Client: The target is a Hedgehog/Intein (Hint) domain-containing protein from Alphaproteobacteria.

Target sequence: MKRSSRASMRHLGVLRGDGTLRCHDVVLGSARYEIDGYCTRPGEVIGSGEICMAPAELATAVGRRDLELTTEDGRVLALRFSGSRFDSRASTAHADILAGLPAEDEWRR

Starting minibinder: QYLSEEEIEEFEERLAQYGKEGRAAFHYLTMKDQKMLKQFKEFLEKNSGDFQELFNKFLEENQ

Structure prediction before any mutation:
């Protein structure tokens, strides 16, 4: 039978709060985030979610590389905004997390 | 190259219709490689049912 190393996408929890989005050392703005974490196999964590910012600030951030979100508790998440199209008047955009997520056993429920 | 940029964008939008799980699956597959992304697209053309079950079945078959 399949062992614990079987691939499956299991929801770990949510990182939620108010943080700061920056590109390198330039602050782009305050951001409210709600990021879901998933375990795809033992030790492998992925995450993605929604970022809410003032529309003008979000518009400057979408499409940039090297974005980092500092969470409310000080965690730094590397991210990119995803999707094929951005509405310049929107206050919410979807982001994929590239690095910095808690390890599988560190998520709170 | 396994999929054109247009095909990748179209598939991303299609998976997004499954909500958070679809977007997370797309993210995972692109982090692995474009070959897996194309294989999942083909898998969905031949299979139907609950998205999470289909994605998990796909992952098991394509380890």

Consultant: All structures and outcomes here come from computation rather than experiment.

Client: What happens with the binder replacements E9H and Y28N?

Consultant: Predicted affinity falls, and the pose becomes uncertain. In the parent, our best design so far, E9 rests against target S84, and Y28 on helix 2 covers target T40 and I46. Small, polar asparagine probably covers that patch poorly, though either replacement could be responsible.

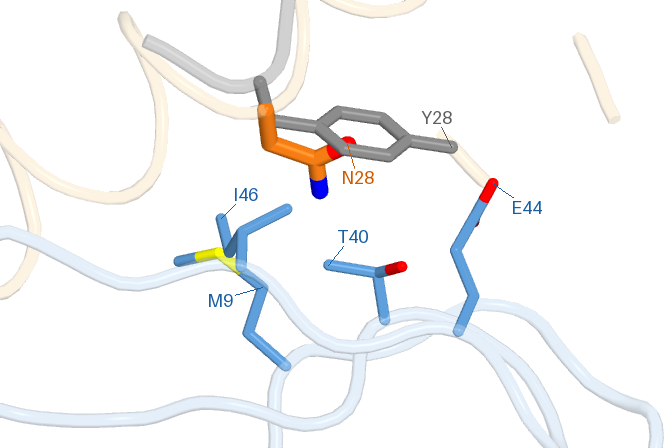
Y28N near target T40 and I46, with the old side chain gray, the new one orange and target residues blue. Each close-up shows one of several predicted models, with close polar atoms joined by dashes; the text counts only contacts that most of the models share.

Client: And H27K with Y28V?

Consultant: This mutant underperforms in silico, with no reliable pose. H27, on helix 2, lies against target D96 and hydrogen-bonds to the backbone of target I97. Flexible lysine may not reproduce that geometry, and valine lacks tyrosine's reach.

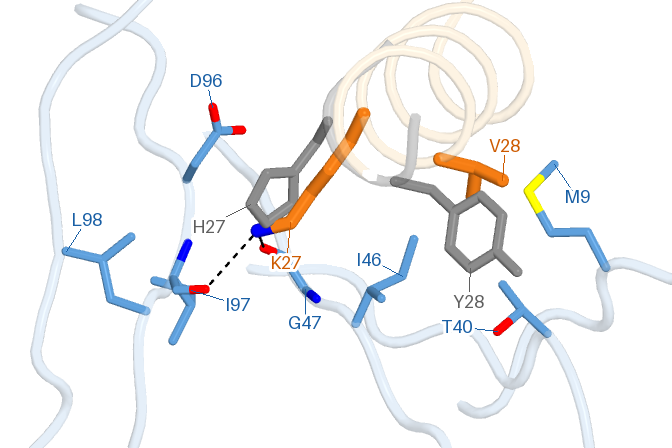
H27K and Y28V near target T40, I46, D96 and I97.

Client: What about T30S and Q34P?

Consultant: They are predicted to be tolerated, without gain, so the parent stays. T30 only grazes target R80, and neither serine nor either residue at helix 3 position 34 holds a contact.

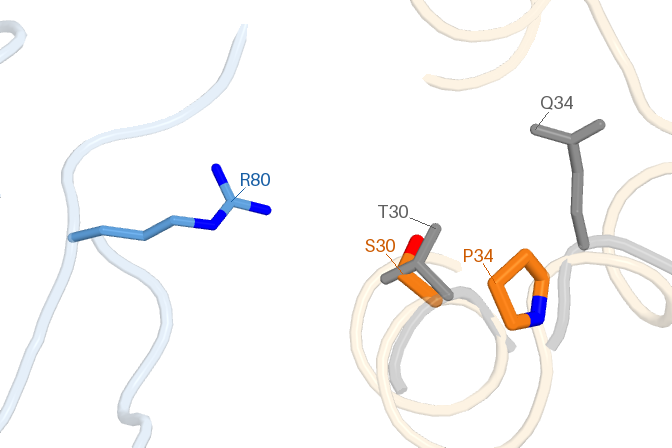
T30S and Q34P, with target R80.

Client: How do A24I and K32Q fare?

Consultant: They are predicted to improve binding, and this mutant becomes the parent. On helix 2, A24 touches target M9 and Y38, while the larger isoleucine fits against target Y38, I46 and G47. In the following loop, glutamine gives up a salt bridge to target E44 but removes a positive charge near target R41. Better hydrophobic filling and less repulsion could both contribute.

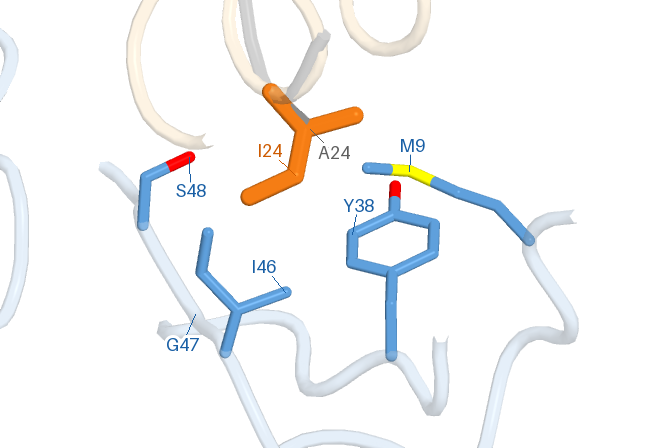
A24I among target M9, Y38, I46 and G47.

Client: What about R23H with I24A?

Consultant: Predicted affinity falls sharply. Histidine still leans on target H94, as arginine does, but alanine retreats to target M9 and Y38. Losing target I46 and G47 plausibly explains part of the drop.

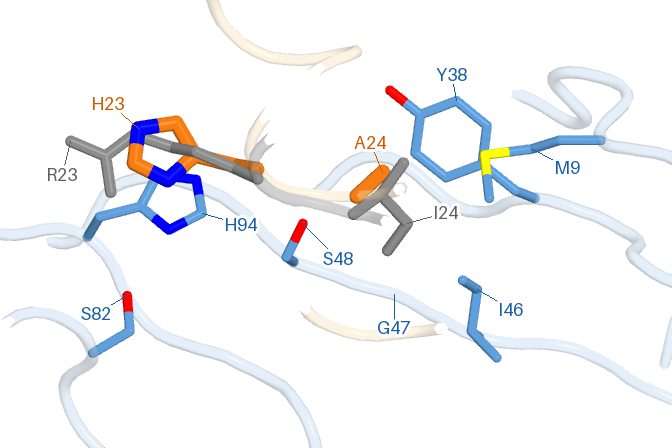
I24A and R23H near target Y38, I46 and H94.

Client: And E12D, I24L and H27I?

Consultant: They are predicted to be very damaging, and the pose is doubtful. Aspartate shortens E12, which hydrogen-bonds from helix 1 to the backbone of target G83. Leucine shifts the branching at 24, and isoleucine cannot make H27's hydrogen bonds to the backbone of target G47 and I97. Their effects cannot be separated.

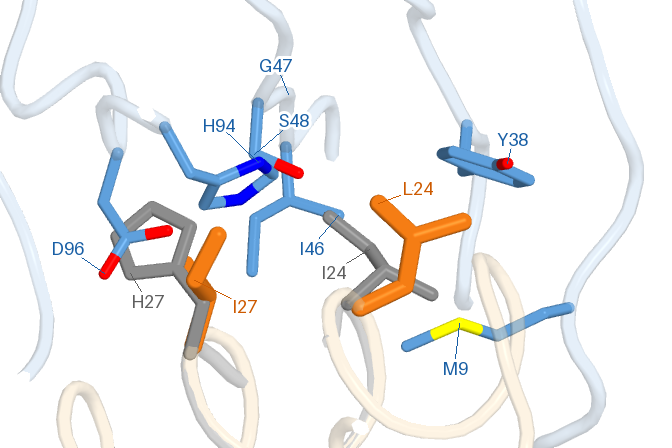
I24L and H27I laid onto the parent's pose, near target Y38, I46 and D96.

Client: What do R23Q, I24Y and H27F do?

Consultant: They are predicted to impair binding severely, despite new contacts. Q23 hydrogen-bonds to target H94, Y24 to target T40, and Q32 to target R41. However, Y24 loses target G47, and F27, though packed against target I46 and D96, lacks histidine's bonds to the target backbone. Those losses may outweigh the gains.

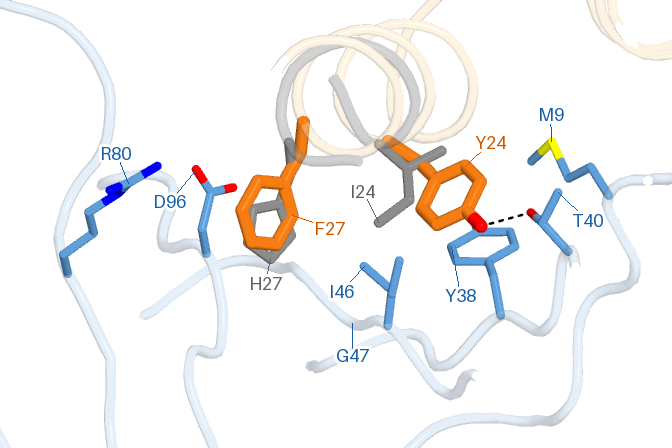
I24Y and H27F near target Y38, T40, I46 and D96.

Client: How about K20A and N56F?

Consultant: The mutant underperforms badly in silico, without a dependable pose. Alanine removes helix 2's salt bridge to target D36, while phenylalanine puts a bulky ring where N56, on helix 4, meets target S8. Either could be costly.

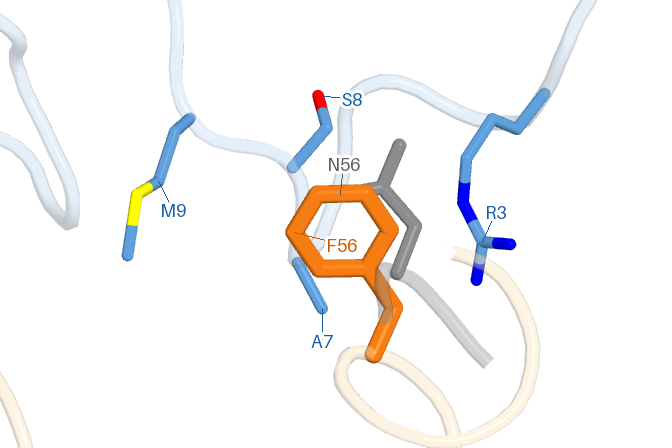
N56F beside target A7, S8 and M9.

Client: And E9L, E13G and I24F?

Consultant: Predicted affinity plunges, and the binder's placement is unclear. E9 and E13 only brush target S84, but glycine may loosen helix 1, and phenylalanine may crowd isoleucine's place against target Y38 and I46.

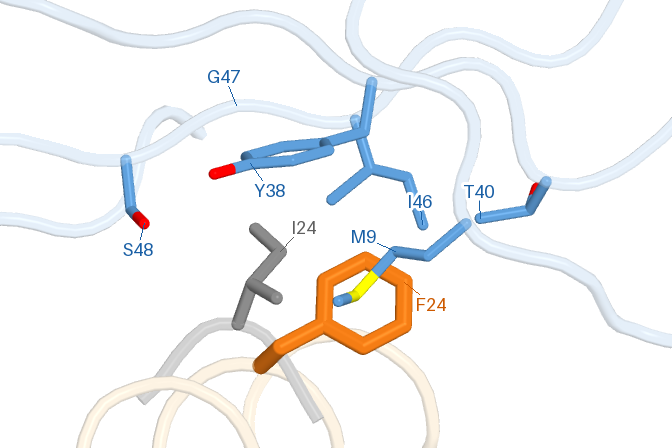
I24F near target Y38, I46 and G47.

Client: What about E9W and R23K?

Consultant: Predicted affinity hardly moves, so the parent remains. Tryptophan grazes target S84 just as glutamate does. Lysine, long and positive like arginine, keeps the packing against target H94.

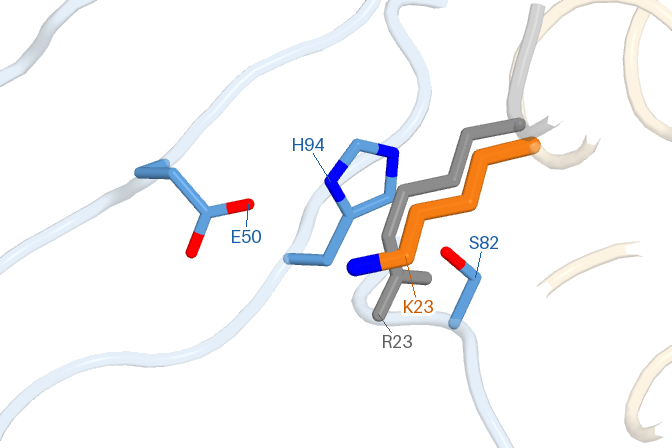
R23K beside target H94.

Client: How do I24Q, F26M and Y28D fare?

Consultant: They are predicted to diminish binding greatly, leaving no trustworthy pose. F26 has no lasting target contact, but I24 and Y28 together cover target M9, Y38, T40 and I46. Polar glutamine and charged aspartate probably suit that largely hydrophobic surface poorly.

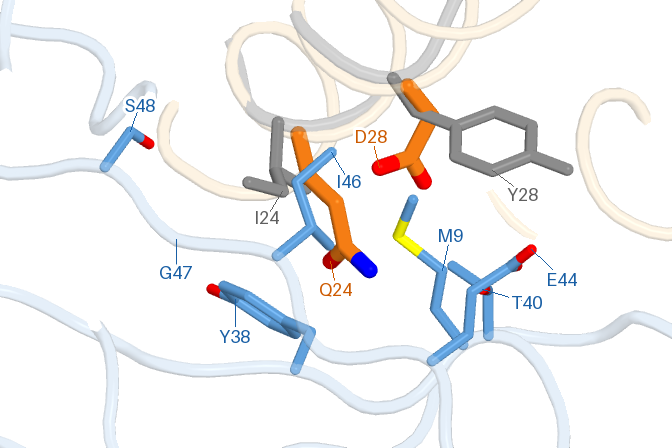
I24Q and Y28D laid onto the parent's pose, near target M9, Y38, T40 and I46.

Client: And E9N with R23S?

Consultant: The pair is predicted to impair binding. Asparagine loses a faint touch on target S84, and serine still meets target H94. The contacts explain little, though serine may cover that ring less fully.

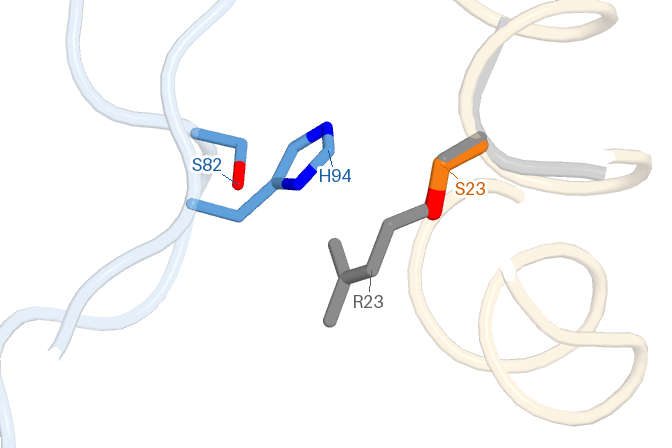
R23S near target S82 and H94.

Client: What happens with E13Y and H27I?

Consultant: The mutant strongly underperforms in silico, and its pose is unresolved. E13 is marginal beside target S84, so I suspect the loss of H27's hydrogen bonds to the target backbone, although tyrosine may contribute.

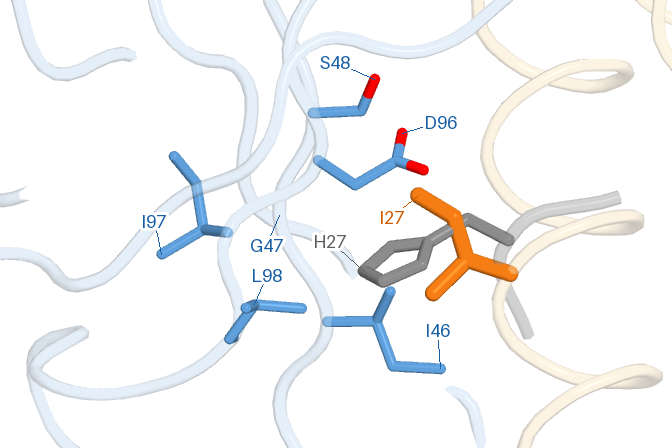
H27I near target G47, D96 and I97.

Client: And I24Y alone?

Consultant: It is predicted to be highly damaging, with no convincing pose. Here the loss belongs to position 24. Isoleucine's space against target Y38, I46 and G47 apparently accommodates a large ring poorly.

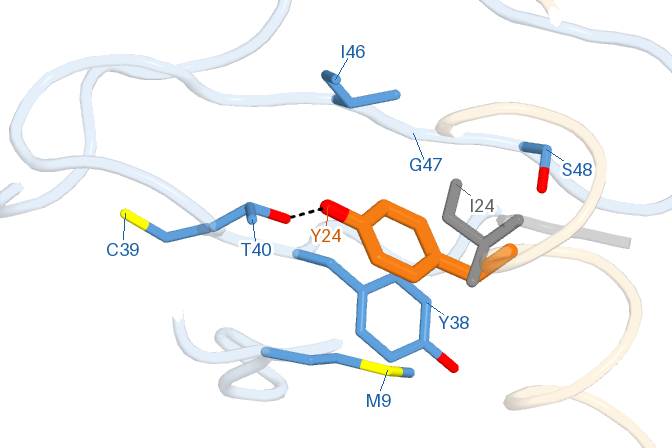
I24Y among target M9, Y38, I46 and G47.

Client: What does Q52M do?

Consultant: Predicted affinity rises, making this the new parent. Glutamine on helix 4 just skims target M9, and methionine makes no persistent contact, so the contacts do not explain the gain.

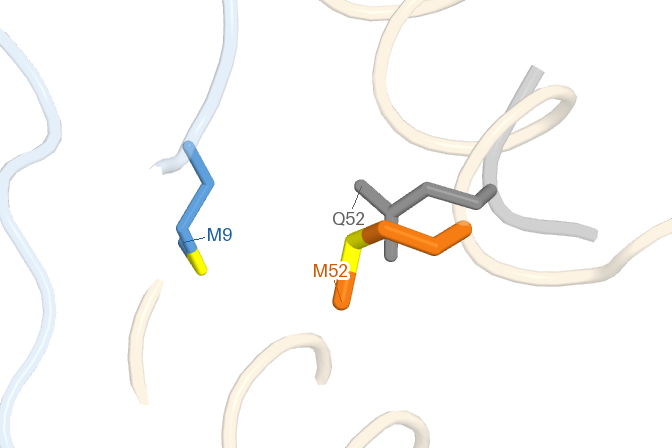
Q52M with target M9.

Client: How about K20R and I24S?

Consultant: They are predicted to diminish binding drastically, and the pose is unreliable. Arginine keeps the charge that pairs with target D36, though its shape differs. Small, polar serine is the likelier problem, replacing a side chain that packs against target M9, Y38, I46 and G47.

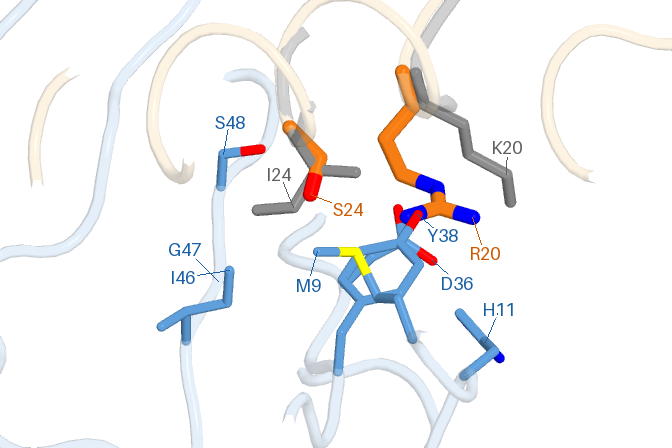
K20R and I24S laid onto the parent's pose, near target D36, Y38 and I46.

Client: And E12L, Y28L and K57R?

Consultant: Predicted affinity falls. L12 touches target G83 but cannot hydrogen-bond to it. L28 keeps target T40 and I46 while losing tyrosine's packing on target M9 and hydrogen bond to target R41. Position 57 makes no steady contact either way, so the leucines seem the likelier cause.

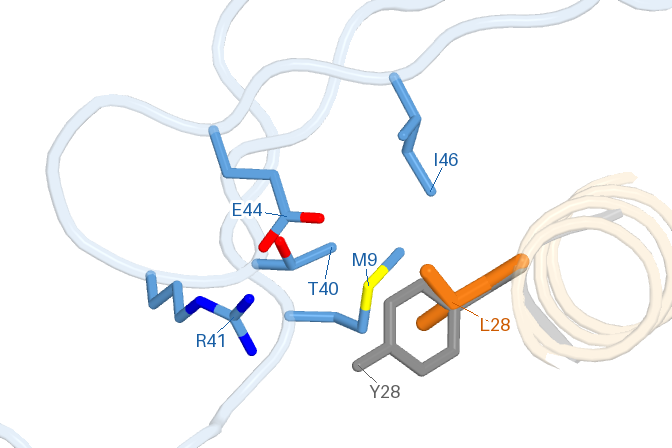
Y28L near target M9, T40, R41 and I46.

Client: What about T30S, D33P and K38A?

Consultant: Together they are predicted to boost binding, and all pass into the parent. None of these positions holds a target contact before or after, and Y28 even loses its bond to target R41. Proline might stiffen the loop after helix 2, but that is a guess.

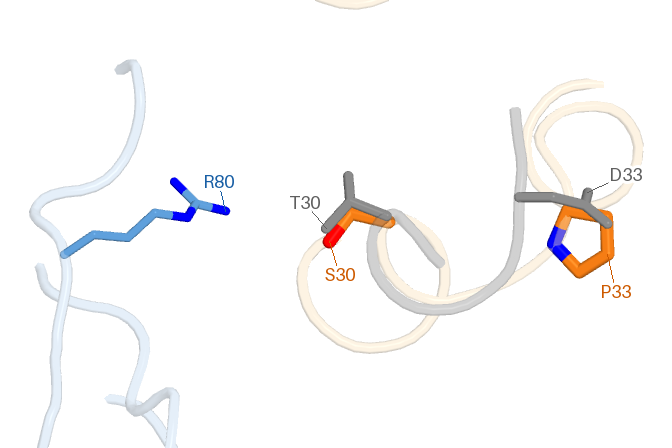
T30S and D33P, with target R80.

Client: And Q39L with S48E?

Consultant: They are predicted to be tolerated but bring no advantage, so neither is kept. Neither position, in helix 3 and a loop respectively, engages the target steadily. Elsewhere K20 gains a salt bridge to target E34 and Y28 regains target R41, without evident benefit.

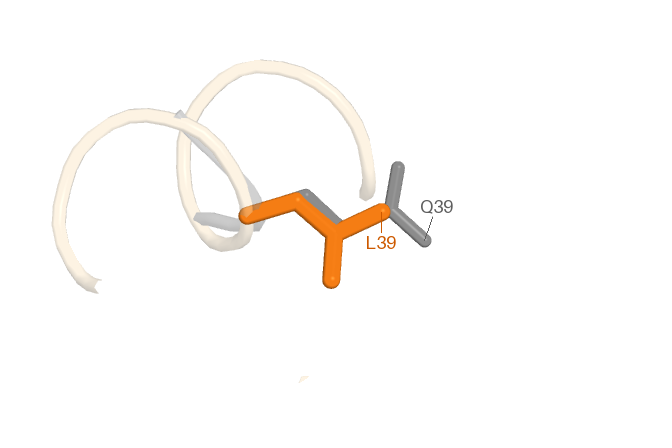
Q39L, with no target residue close enough to be drawn.

Client: Which design is best overall?

Consultant: The one carrying A24I, T30S, K32Q, D33P, K38A and Q52M. It far outperforms the start in silico, with a confidently predicted interface.

Its sequence: QYLSEEEIEEFEERLAQYGKEGRIAFHYLSMQPQKMLAQFKEFLEKNSGDFMELFNKFLEENQ

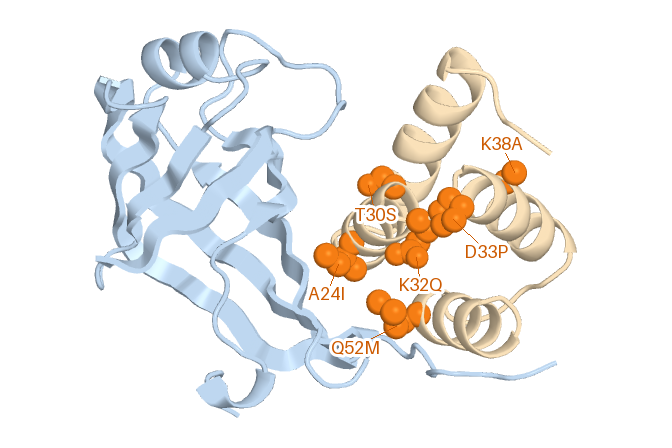
The whole final complex, target pale blue and binder pale orange, with side chains that differ from the start as orange spheres.

Client: What does this target want from a binder?

Consultant: The predictions favor a hydrophobic center on helix 2. Isoleucine at 24 fills the space by target M9, Y38, I46 and G47, tyrosine at 28 covers target M9, T40 and I46, and M31 adds packing on target I46.

Around that, they favor histidine at 27 bonding to the backbone of target I97, lysine at 20 pairing with target D36, arginine or lysine at 23 against target H94, and glutamate at 12 reaching the backbone of target G83. On helix 4, F55, N56, L59 and E60 hold the target loop from R6 to M9, with N56 bonding to its backbone and E60 pairing with target R6. Methionine at 52 is favored for reasons the contacts do not reveal.

The predictions argue against aromatic, small or polar residues at 24, shorter side chains at 28, and losing the histidine at 27. Most of that evidence comes from combined replacements, so the firmest single warning is against tyrosine at 24.